The target is the Death on curing protein from Micromonosporaceae.

Target sequence: MTRFWPDAEDLLLLLSGSTASRTIVRDGGILFAAAARPHAHLLDGRVYPTPIDRAAALLHAIMVWRPLDMWNASLGWMAADVCLERSGLVLDMPAKERMALTDAMASGEVDSVDEIALRLSPYLGMPA

Starting nanobody binder, numbered sequentially along the chain: EVQLVESGGGLVQAGGSLRLSCVASGIIDRMEIVAWYRQPPGNERDWVATINEDSSRIADSVKGRFTVSRDNAKNTLYLQMNSLEPEDTATYYCWDLAEIIWGQGTLVTVSS

The predicted pose of the binder on its target:
């Protein structure tokens, strides 16, 4: 049985090889919640039934709920990349497009998982 | 297991229209999120359109000429292609982004 990725510690480890550490955690409860979101079940079903919905939900939670004092955008995108990769997808989305979507999430212009998933879909592919 | 079968391709003159179909079968009752991609001869794959239950997006290069729709009762996705240009010549694939599977493709050739 494959353990579900991520948990909160998995998210922090994405940044361990960069400039981040757990000392920048703004709210550990929010970090836990962001990590748990893709996993959510309601009643008898998964809230986010597809890999792209799960990656979008994770990205949105990190971006909007801001579990860290800083580098939430970096964490969100690294987490989304890994989440998709673990499901057999590669996200080849240019930095300019990532920044535009980041700004749209921050402003509230884009605030639904379904729309985020649609915005990611042009840049998905199979690993080489 | 989900299987995808594209159909509706063929030879058409510039300015013409075609409707492509993507039919899903197997265990899946419906397609959650599906994309159309195309691969022009000798070129890299291009995204064309994506549709989920509520919304769709169309690539700018074909916006206004192509539309995507679905028939949930038949578990079928459609790509309506109007005002076709020679640059639209490609093999068109549907891709079920939930199950990470591709169809075999259907060839569209647009002659001038």
């Amino acid at each position: 049985m494959t353990r579900f990725w991520p948990d909160a510690e998995d998210l922090l480890l994405l940044l361990s090889g960069s400039t981040a550490s757990r000392t920048i955690v703004r709210d550990g409860g929010i970090l836990f919640a962001a990590a748990a979101r893709p996993h959510a079940h309601l009643l008898d079903g998964r809230v986010y039934p597809t890999p792209i919905d799960r990656a979008a939900a994770l990205l949105h939670a990190i971006m909007v709920w801001r579990p860290l004092d800083m580098w939430n955008a970096s964490l969100g995108w690294m987490a989304a990349d890994v989440c998709l990769e673990r499901s057999g997808l590669v996200l080849d989305m240019p930095a300019k497009e990532r920044m535009a979507l980041t700004d749209a999430m921050a402003s509230g212009e884009v605030d639904s998982v379904d729309e985020i998933a649609l915005r990611l879909s042009p840049y998905l592919g199979m690993p080489a | 297991e989900v299987q995808l079968v594209e159909s509706g391709g063929g030879l058409v003159q510039a300015g013409g229209s075609l409707r492509l179909s993507c039919v899903a079968s197997g265990i899946i009752d419906r397609m959650e999120i599906v994309a159309w991609y195309r691969q022009p001869p000798g070129n890299e794959r291009d995204w064309v359109a994506t549709i989920n239950e509520d919304s769709s997006r169309i690539a700018d290069s074909v916006k206004g000429r192509f539309t995507v729709s679905r028939d949930n009762a038949k578990n079928t996705l459609y790509l309506q292609m109007n005002s076709l240009e020679p640059e639209d010549t490609a093999t068109y694939y549907c891709w079920d982004l939930a199950e990470i599977i591709w169809g075999q493709g259907t060839l569209v050739t647009v002659s001038s």

All structures and outcomes here are computed predictions, untested in the laboratory.

Q: In the binder, CDR2's Ser55 grazes target Leu118, and CDR3's Ala98 rests on target Thr50. What does Ser55→Gln/Ala98→Val do?

A: The predicted effect is strongly negative, and the starting design stays. No reliable binding pose emerges. Both side chains grow, so crowding is possible, but neither can be singled out.

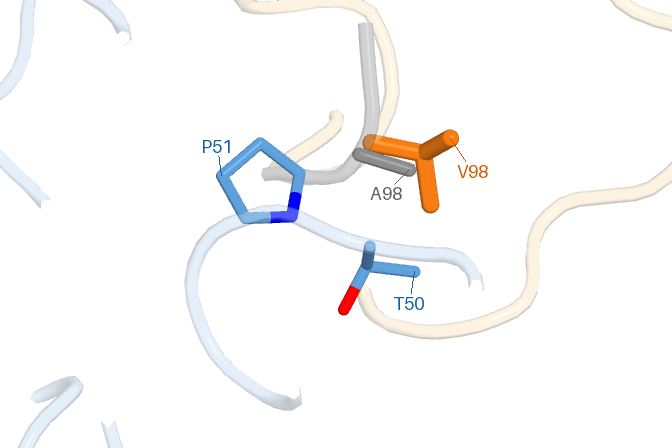
Ala98→Val near target Thr50 and Pro51, with the old side chain gray, the new one orange and target residues blue. In every panel, a dashed line is a polar contact in that particular model; only those that persist from model to model count as bonds in the text.

Q: The binder's CDR2 Thr50 lies against target Leu118 and Ser121, hydrogen bonding to the serine. Its Arg57 meets target Leu118 and Arg119, and its Ile100, in CDR3, meets target Leu89. How does Thr50→Val/Arg57→Gln/Ile100→Leu fare?

A: This candidate has a large negative predicted effect and no dependable pose. Valine keeps threonine's shape but lacks its hydroxyl, so losing the bond to Ser121 may contribute.

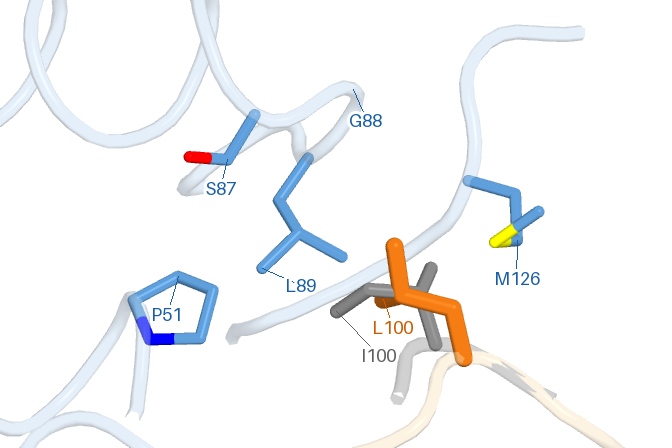
Ile100→Leu near target Ser87, Gly88, Leu89 and Met126.

Q: Two CDR2 residues face like charges: binder Asp54 is near target Asp114, and binder Arg57 is near target Arg119. What follows from Asp54→Arg/Arg57→Leu?

A: The predicted effect is positive, making this the best design so far. Arg54 forms a salt bridge with Asp114, while Leu57 only brushes target Leu118, Arg119 and Pro122. Relief of charge repulsion is a likely reason, though the two changes cannot be weighed separately.

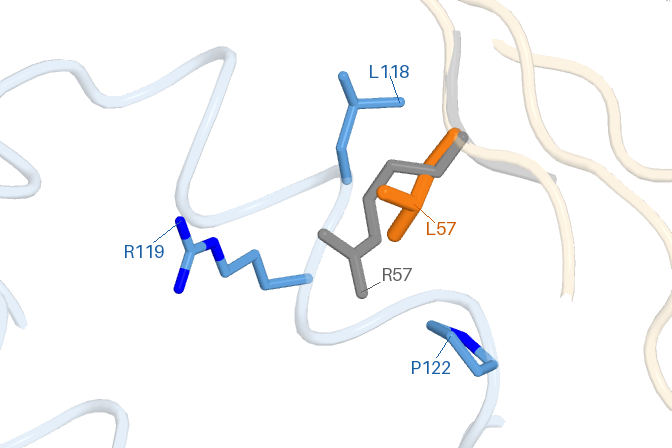
Arg57→Leu beside target Leu118, Arg119 and Pro122.

Q: Binder Asn52 leans on target Leu118, which binder Ser55 skims. In CDR3, Trp95 covers target Leu89, Leu124, Gly125 and Met126, and Leu97 also meets Leu124. What about Asn52→Thr/Ser55→Ala/Trp95→Asp/Leu97→Tyr?

A: The prediction is sharply negative, with no trustworthy pose. Putting a small, charged aspartate where a broad ring covered a mostly nonpolar patch is a plausible cause, although the other changes may share the blame.

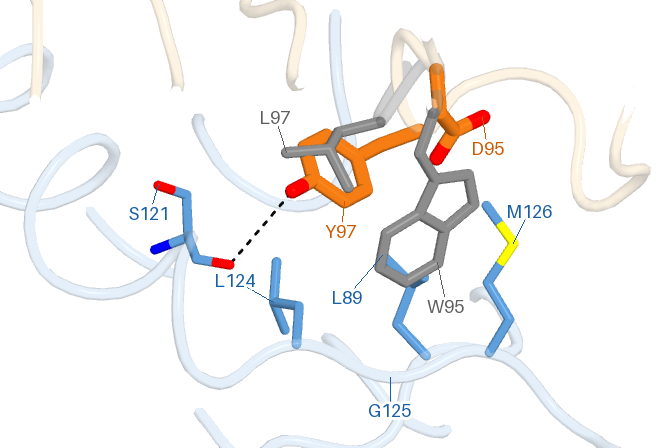
Leu97→Tyr and Trp95→Asp near target Leu89, Ser121, Leu124 and Met126.

Q: Binder Leu57 lightly touches target Leu118, Arg119 and Pro122. Binder Trp95 and Ile100 share target Leu89 and Met126, with Ile100 also reaching Ser87. What is expected of Leu57→Glu/Trp95→Met/Ile100→Val?

A: A strongly negative effect is predicted, and the pose is uncertain. Glutamate could in principle pair with Arg119, but it suits the neighbouring leucine and proline poorly. Both CDR3 changes also remove nonpolar surface.

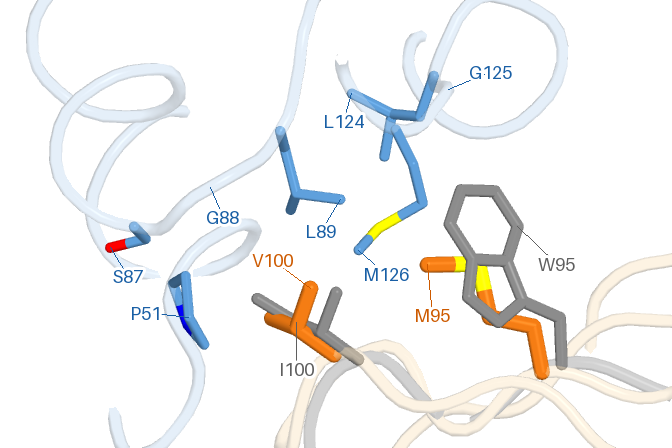
Ile100→Val and Trp95→Met near target Leu89, Leu124, Gly125 and Met126.

Q: Binder Asn52 sits on target Leu118, and binder Arg54 pairs with target Asp114. How does Asn52→Tyr/Arg54→Asn compare?

A: The predicted effect is neutral, so the best design so far stays. Asn54 makes no lasting contact, but Tyr52 hydrogen bonds to target Asp53 and Asp114 and lies against Ala117. These gains may offset the lost salt bridge.

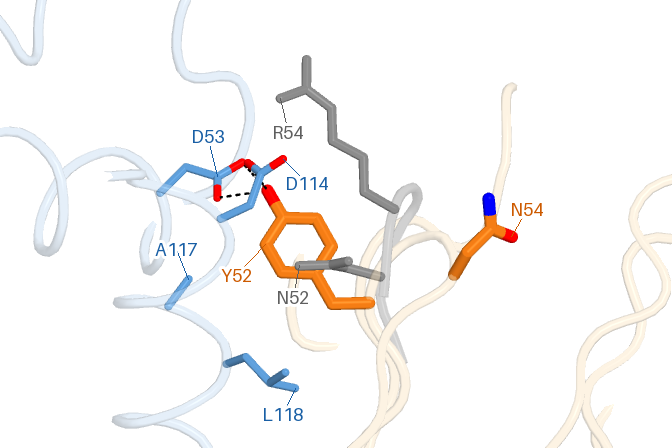
Asn52→Tyr and Arg54→Asn near target Asp53, Asp114, Ala117 and Leu118.

Q: The binder's CDR1 Ile33 contacts target Thr50 and Ile52, and its Ala98 also contacts that threonine. Its Ser56 and Leu57 both skim target Leu118. What does Ile33→Tyr/Ser56→Thr/Leu57→Tyr/Ala98→Val bring?

A: The predicted effect is positive, and all four changes are carried forward. Tyr33 keeps the old contacts, extends to target Ala117 and Leu118, and hydrogen bonds to target Asp53. Tyr57 settles onto target Leu118, Arg119 and Pro122, while Thr56 and Val98 do much as their predecessors did. Binder Trp95 loses touch with target Leu89 and Leu124.

The tyrosines probably help by covering more helical surface, though neither is tested alone. Val98 is evidently tolerated here, which casts suspicion on Gln55 in the first candidate.

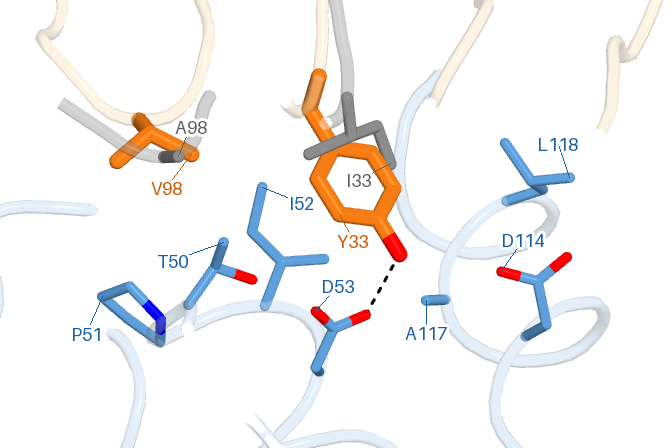
Ile33→Tyr and Ala98→Val near target Thr50, Ile52, Asp53, Ala117 and Leu118.

Q: Binder Asp29, in CDR1, has no persistent target contact, while binder Ser55 now hydrogen bonds to target Asp114. What happens with Asp29→Val/Ser55→Gly?

A: The predicted effect is large and negative, leaving no convincing pose. Glycine gives up that hydrogen bond, and valine might alter the CDR1 loop, but the contacts do not establish a cause.

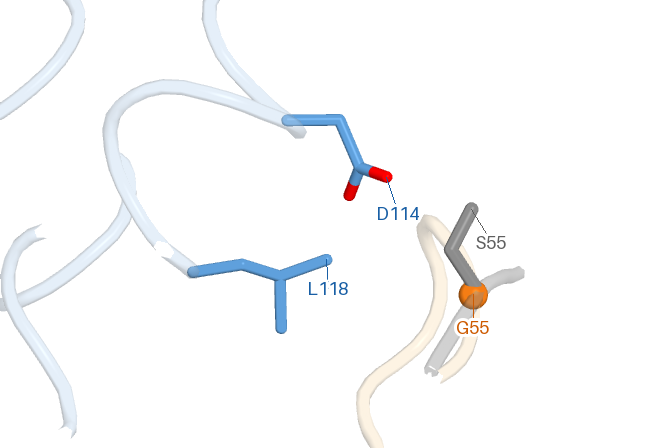
Ser55→Gly, laid onto the earlier design's pose, near target Asp114 and Leu118.

Q: Binder Glu32 touches target Thr50 and lies near the like charge of target Asp53. Binder Asn52 and Ser55 both hydrogen bond to target Asp114. How does Glu32→Ser/Asn52→Gly/Ser55→Gly turn out?

A: Its predicted effect is positive, and it becomes the best design so far. Ser32 just reaches target Thr50, and the glycines graze target Leu118 without bonding to Asp114. Removing the repulsion with Asp53 may outweigh those losses, or the glycines may let CDR2 settle differently. Since Gly55 appears here too, it is unlikely to explain the previous result by itself.

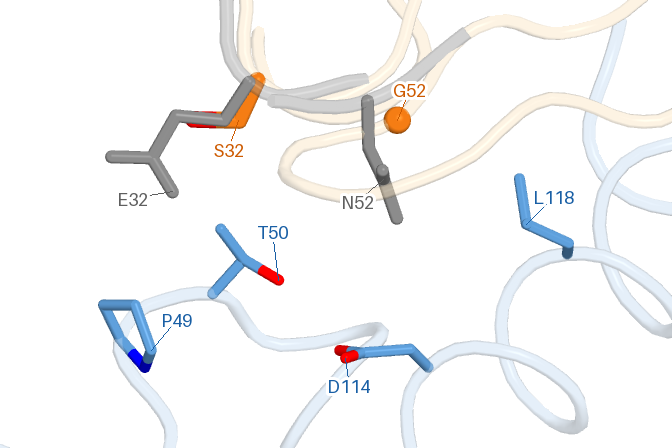
Glu32→Ser and Asn52→Gly near target Thr50, Asp114 and Leu118.

Q: Binder Thr50, Gly55 and Tyr57 surround target Leu118, with the threonine bonded to target Ser121. Binder Trp95 lies on target Gly125 and Met126. What comes of Thr50→Tyr/Gly55→Asp/Tyr57→Leu/Trp95→Leu?

A: The effect is predicted to be heavily negative, and no pose is well supported. Tyrosine may be too bulky for the threonine's place, aspartate brings negative charge toward target Asp114, and the leucines replace broad rings. Their shares cannot be separated.

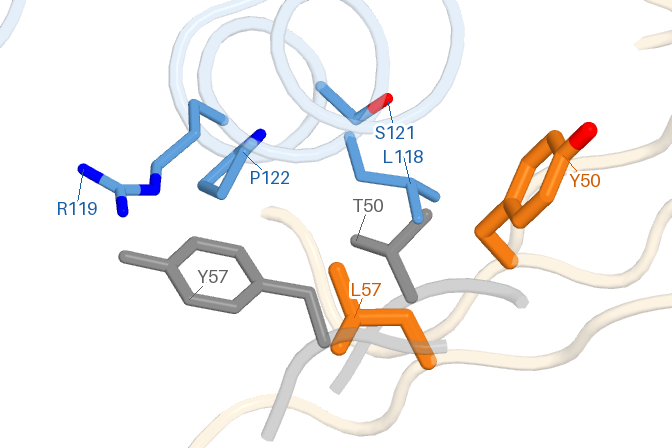
Tyr57→Leu and Thr50→Tyr near target Leu118, Arg119, Ser121 and Pro122.

Q: Binder Tyr57 spans target Leu118, Arg119 and Pro122, and binder Ile100 rests on target Gly88 and Leu89. What does Tyr57→Asn/Ile100→Gly do?

A: The predicted effect is strongly negative. Asn57 stays on Leu118 and hydrogen bonds to its backbone, but leaves Arg119 and Pro122. Gly100 only skims target Met126. The new bond apparently cannot repay the packing lost at both sites.

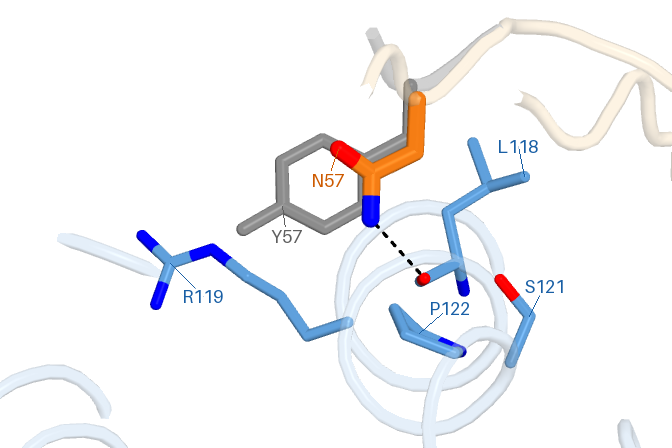
Tyr57→Asn beside target Leu118, Arg119 and Pro122.

Q: Binder Gly55 and Thr56 have only glancing contact with target Leu118, while binder Ile100 sits on target Gly88 and Leu89. How about Gly55→Val/Thr56→Ile/Ile100→Ser?

A: Here the prediction is deeply negative, with the binder's placement unresolved. Branched valine may strain a turn that accommodates glycine, and small, polar serine offers Leu89 little nonpolar surface.

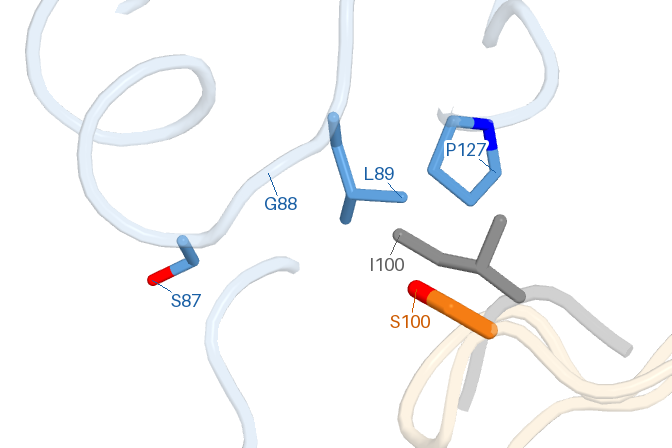
Ile100→Ser near target Ser87, Gly88 and Leu89.

Q: The binder's CDR2 Glu53 has no stable partner, and its Arg54 pairs with target Asp114. Its Tyr57 covers target Leu118, Arg119 and Pro122, and its Ile100 meets target Gly88 and Leu89. What results from Glu53→Arg/Arg54→Gly/Tyr57→Leu/Ile100→Lys?

A: The predicted effect is roughly nil, and the candidate is not kept. Arg53 forms a salt bridge with target Asp53 and touches target Pro49, perhaps compensating for the bridge lost at 54 and for Leu57 holding only Pro122. Lys100 preserves isoleucine's contacts, presumably through its long carbon chain, and hydrogen bonds to the backbone of target Ser87.

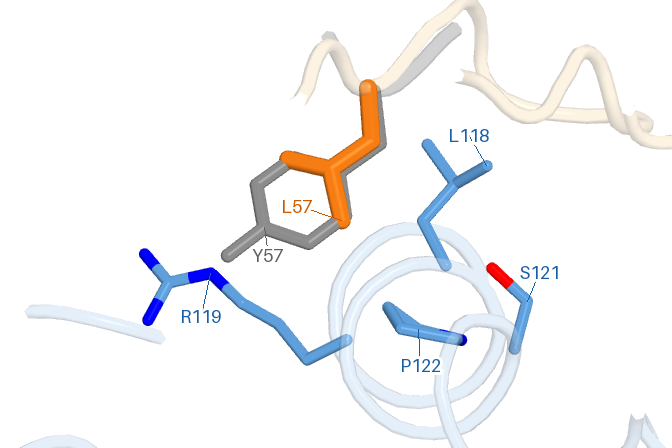
Tyr57→Leu near target Leu118, Arg119 and Pro122.

Q: Binder Gly55 skims target Leu118, and binder Tyr57 lies across that leucine, Arg119 and Pro122. What is the effect of Gly55→Trp/Tyr57→Gln?

A: It is predicted to be strongly negative, and no credible pose is found. Tryptophan may crowd the CDR2 turn, while flexible, polar glutamine probably covers the leucine and proline less well than a ring.

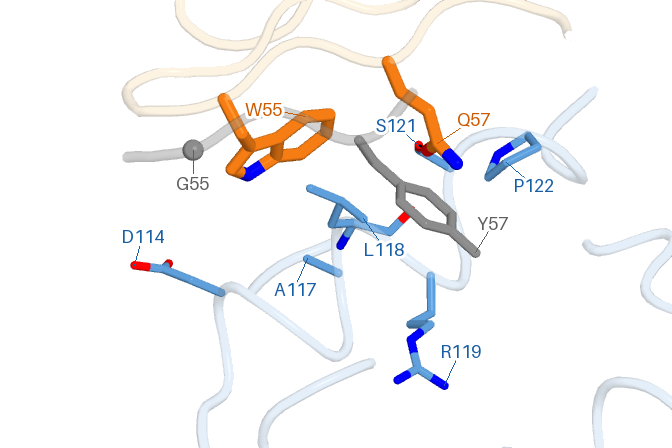
Tyr57→Gln and Gly55→Trp near target Asp114, Leu118, Arg119 and Pro122.

Q: Binder Tyr33 contacts target Ile52, Ala117 and Leu118 and hydrogen bonds to target Asp53. Binder Thr50 hydrogen bonds to target Ser121. How does Tyr33→Gln/Thr50→Ile fare?

A: A large negative effect is predicted, without a reliable pose. Glutamine can hydrogen bond but lacks the ring's flat surface, and isoleucine has no hydroxyl to offer Ser121. Either loss could matter.

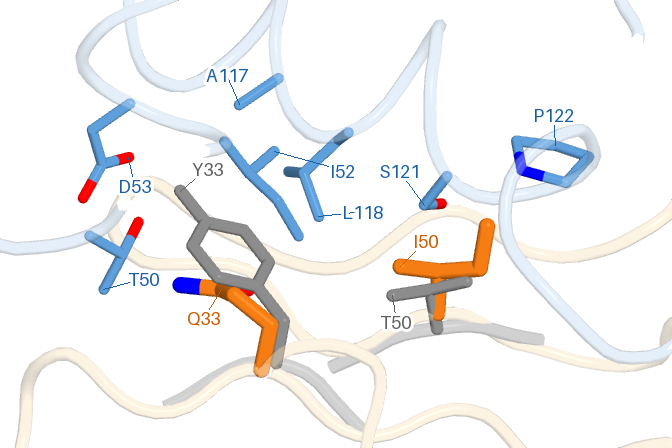
Tyr33→Gln and Thr50→Ile, laid onto the earlier design's pose, near target Ile52, Asp53, Leu118 and Ser121.

Q: Binder Ser32 brushes target Thr50, and binder Trp95 rests on target Gly125 and Met126. What follows from Ser32→Phe/Trp95→Tyr?

A: The predicted effect is neutral, and the best design so far stands. Phe32 lies against target Pro49 and Thr50, while Tyr95 keeps Gly125 but loses Met126. A smaller aromatic ring seems acceptable at 95, possibly helped by the added CDR1 contact.

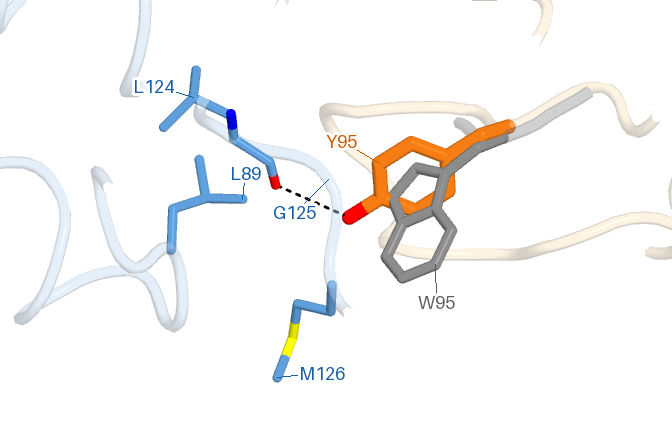
Trp95→Tyr near target Leu124, Gly125 and Met126.

Q: Binder Met31, in CDR1, has no regular target contact, and binder Arg54 pairs with target Asp114. Binder Leu97 meets target Ser121 and Leu124, and binder Ile100 meets target Gly88 and Leu89. What does Met31→Leu/Arg54→Gly/Leu97→Ile/Ile100→Lys do?

A: Essentially no change is predicted, so these are not adopted. Leu31 has no steady partner either, Ile97 adds target Ile52, and Lys100 retains Leu89. Gly54 gives up the salt bridge with no replacement, suggesting that the bridge is dispensable in this setting.

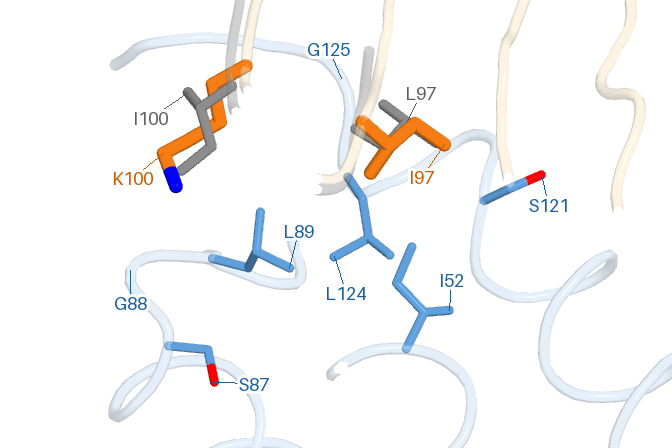
Leu97→Ile and Ile100→Lys near target Ile52, Leu89, Ser121 and Leu124.

Q: Binder Ser32 lightly contacts target Thr50, while binder Tyr57 covers target Leu118, Arg119 and Pro122. What comes of Ser32→Gln/Tyr57→Thr?

A: The predicted effect is severely negative, with no dependable pose. Position 32 has accommodated both serine and phenylalanine, so the likelier cause is short, polar threonine covering too little of the helix.

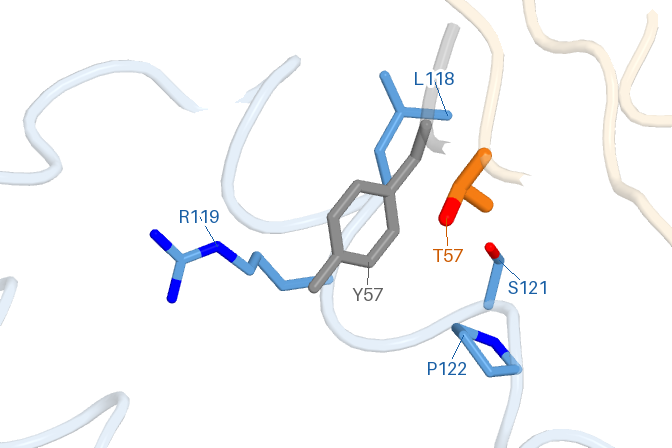
Tyr57→Thr beside target Leu118, Arg119 and Pro122.

The best design overall carries Glu32→Ser/Ile33→Tyr/Asn52→Gly/Asp54→Arg/Ser55→Gly/Ser56→Thr/Arg57→Tyr/Ala98→Val. Its predicted effect relative to the start is strongly positive, and its interface is modelled with confidence.

Final sequence: EVQLVESGGGLVQAGGSLRLSCVASGIIDRMSYVAWYRQPPGNERDWVATIGERGTYIADSVKGRFTVSRDNAKNTLYLQMNSLEPEDTATYYCWDLVEIIWGQGTLVTVSS

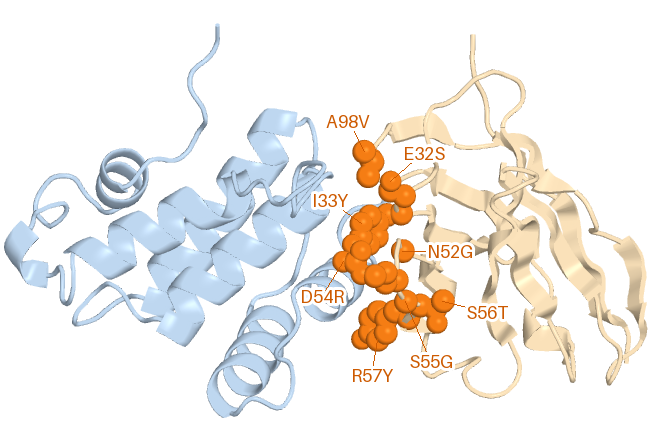
The whole final complex, with the target pale blue, the binder pale orange and side chains that differ from the start as orange spheres.

The predictions favor a binder that covers the target's helix around Leu118 and the loop from Pro122 to Met126. Binder Tyr33 supplies a ring for target Ile52, Ala117 and Leu118 and a hydroxyl for target Asp53. Binder position 57 favors tyrosine, with leucine sometimes tolerated. Small, hydroxyl-bearing Thr50 suits target Ser121, and every candidate replacing it fares much worse, though always alongside other changes.

In CDR3, the predictions favor an aromatic ring at 95, leucine or isoleucine at 97, and isoleucine or lysine at 100 to reach target Leu89, while Val98 rests on target Thr50. The framework, never varied, contributes too: binder Tyr37 hydrogen bonds to the backbone of target Pro122 and Gly125, Trp47 meets Pro122, and Arg45 meets Met126.

Like charges facing target Asp53, Asp114 and Arg119 appear best avoided, although the salt bridge from binder Arg54 is optional. The predictions also weigh against bulk at binder position 55, polar nonaromatic residues at 57, loss of the ring at 33 or 95, and small side chains at 100. Because every candidate combines changes, these preferences remain inferences.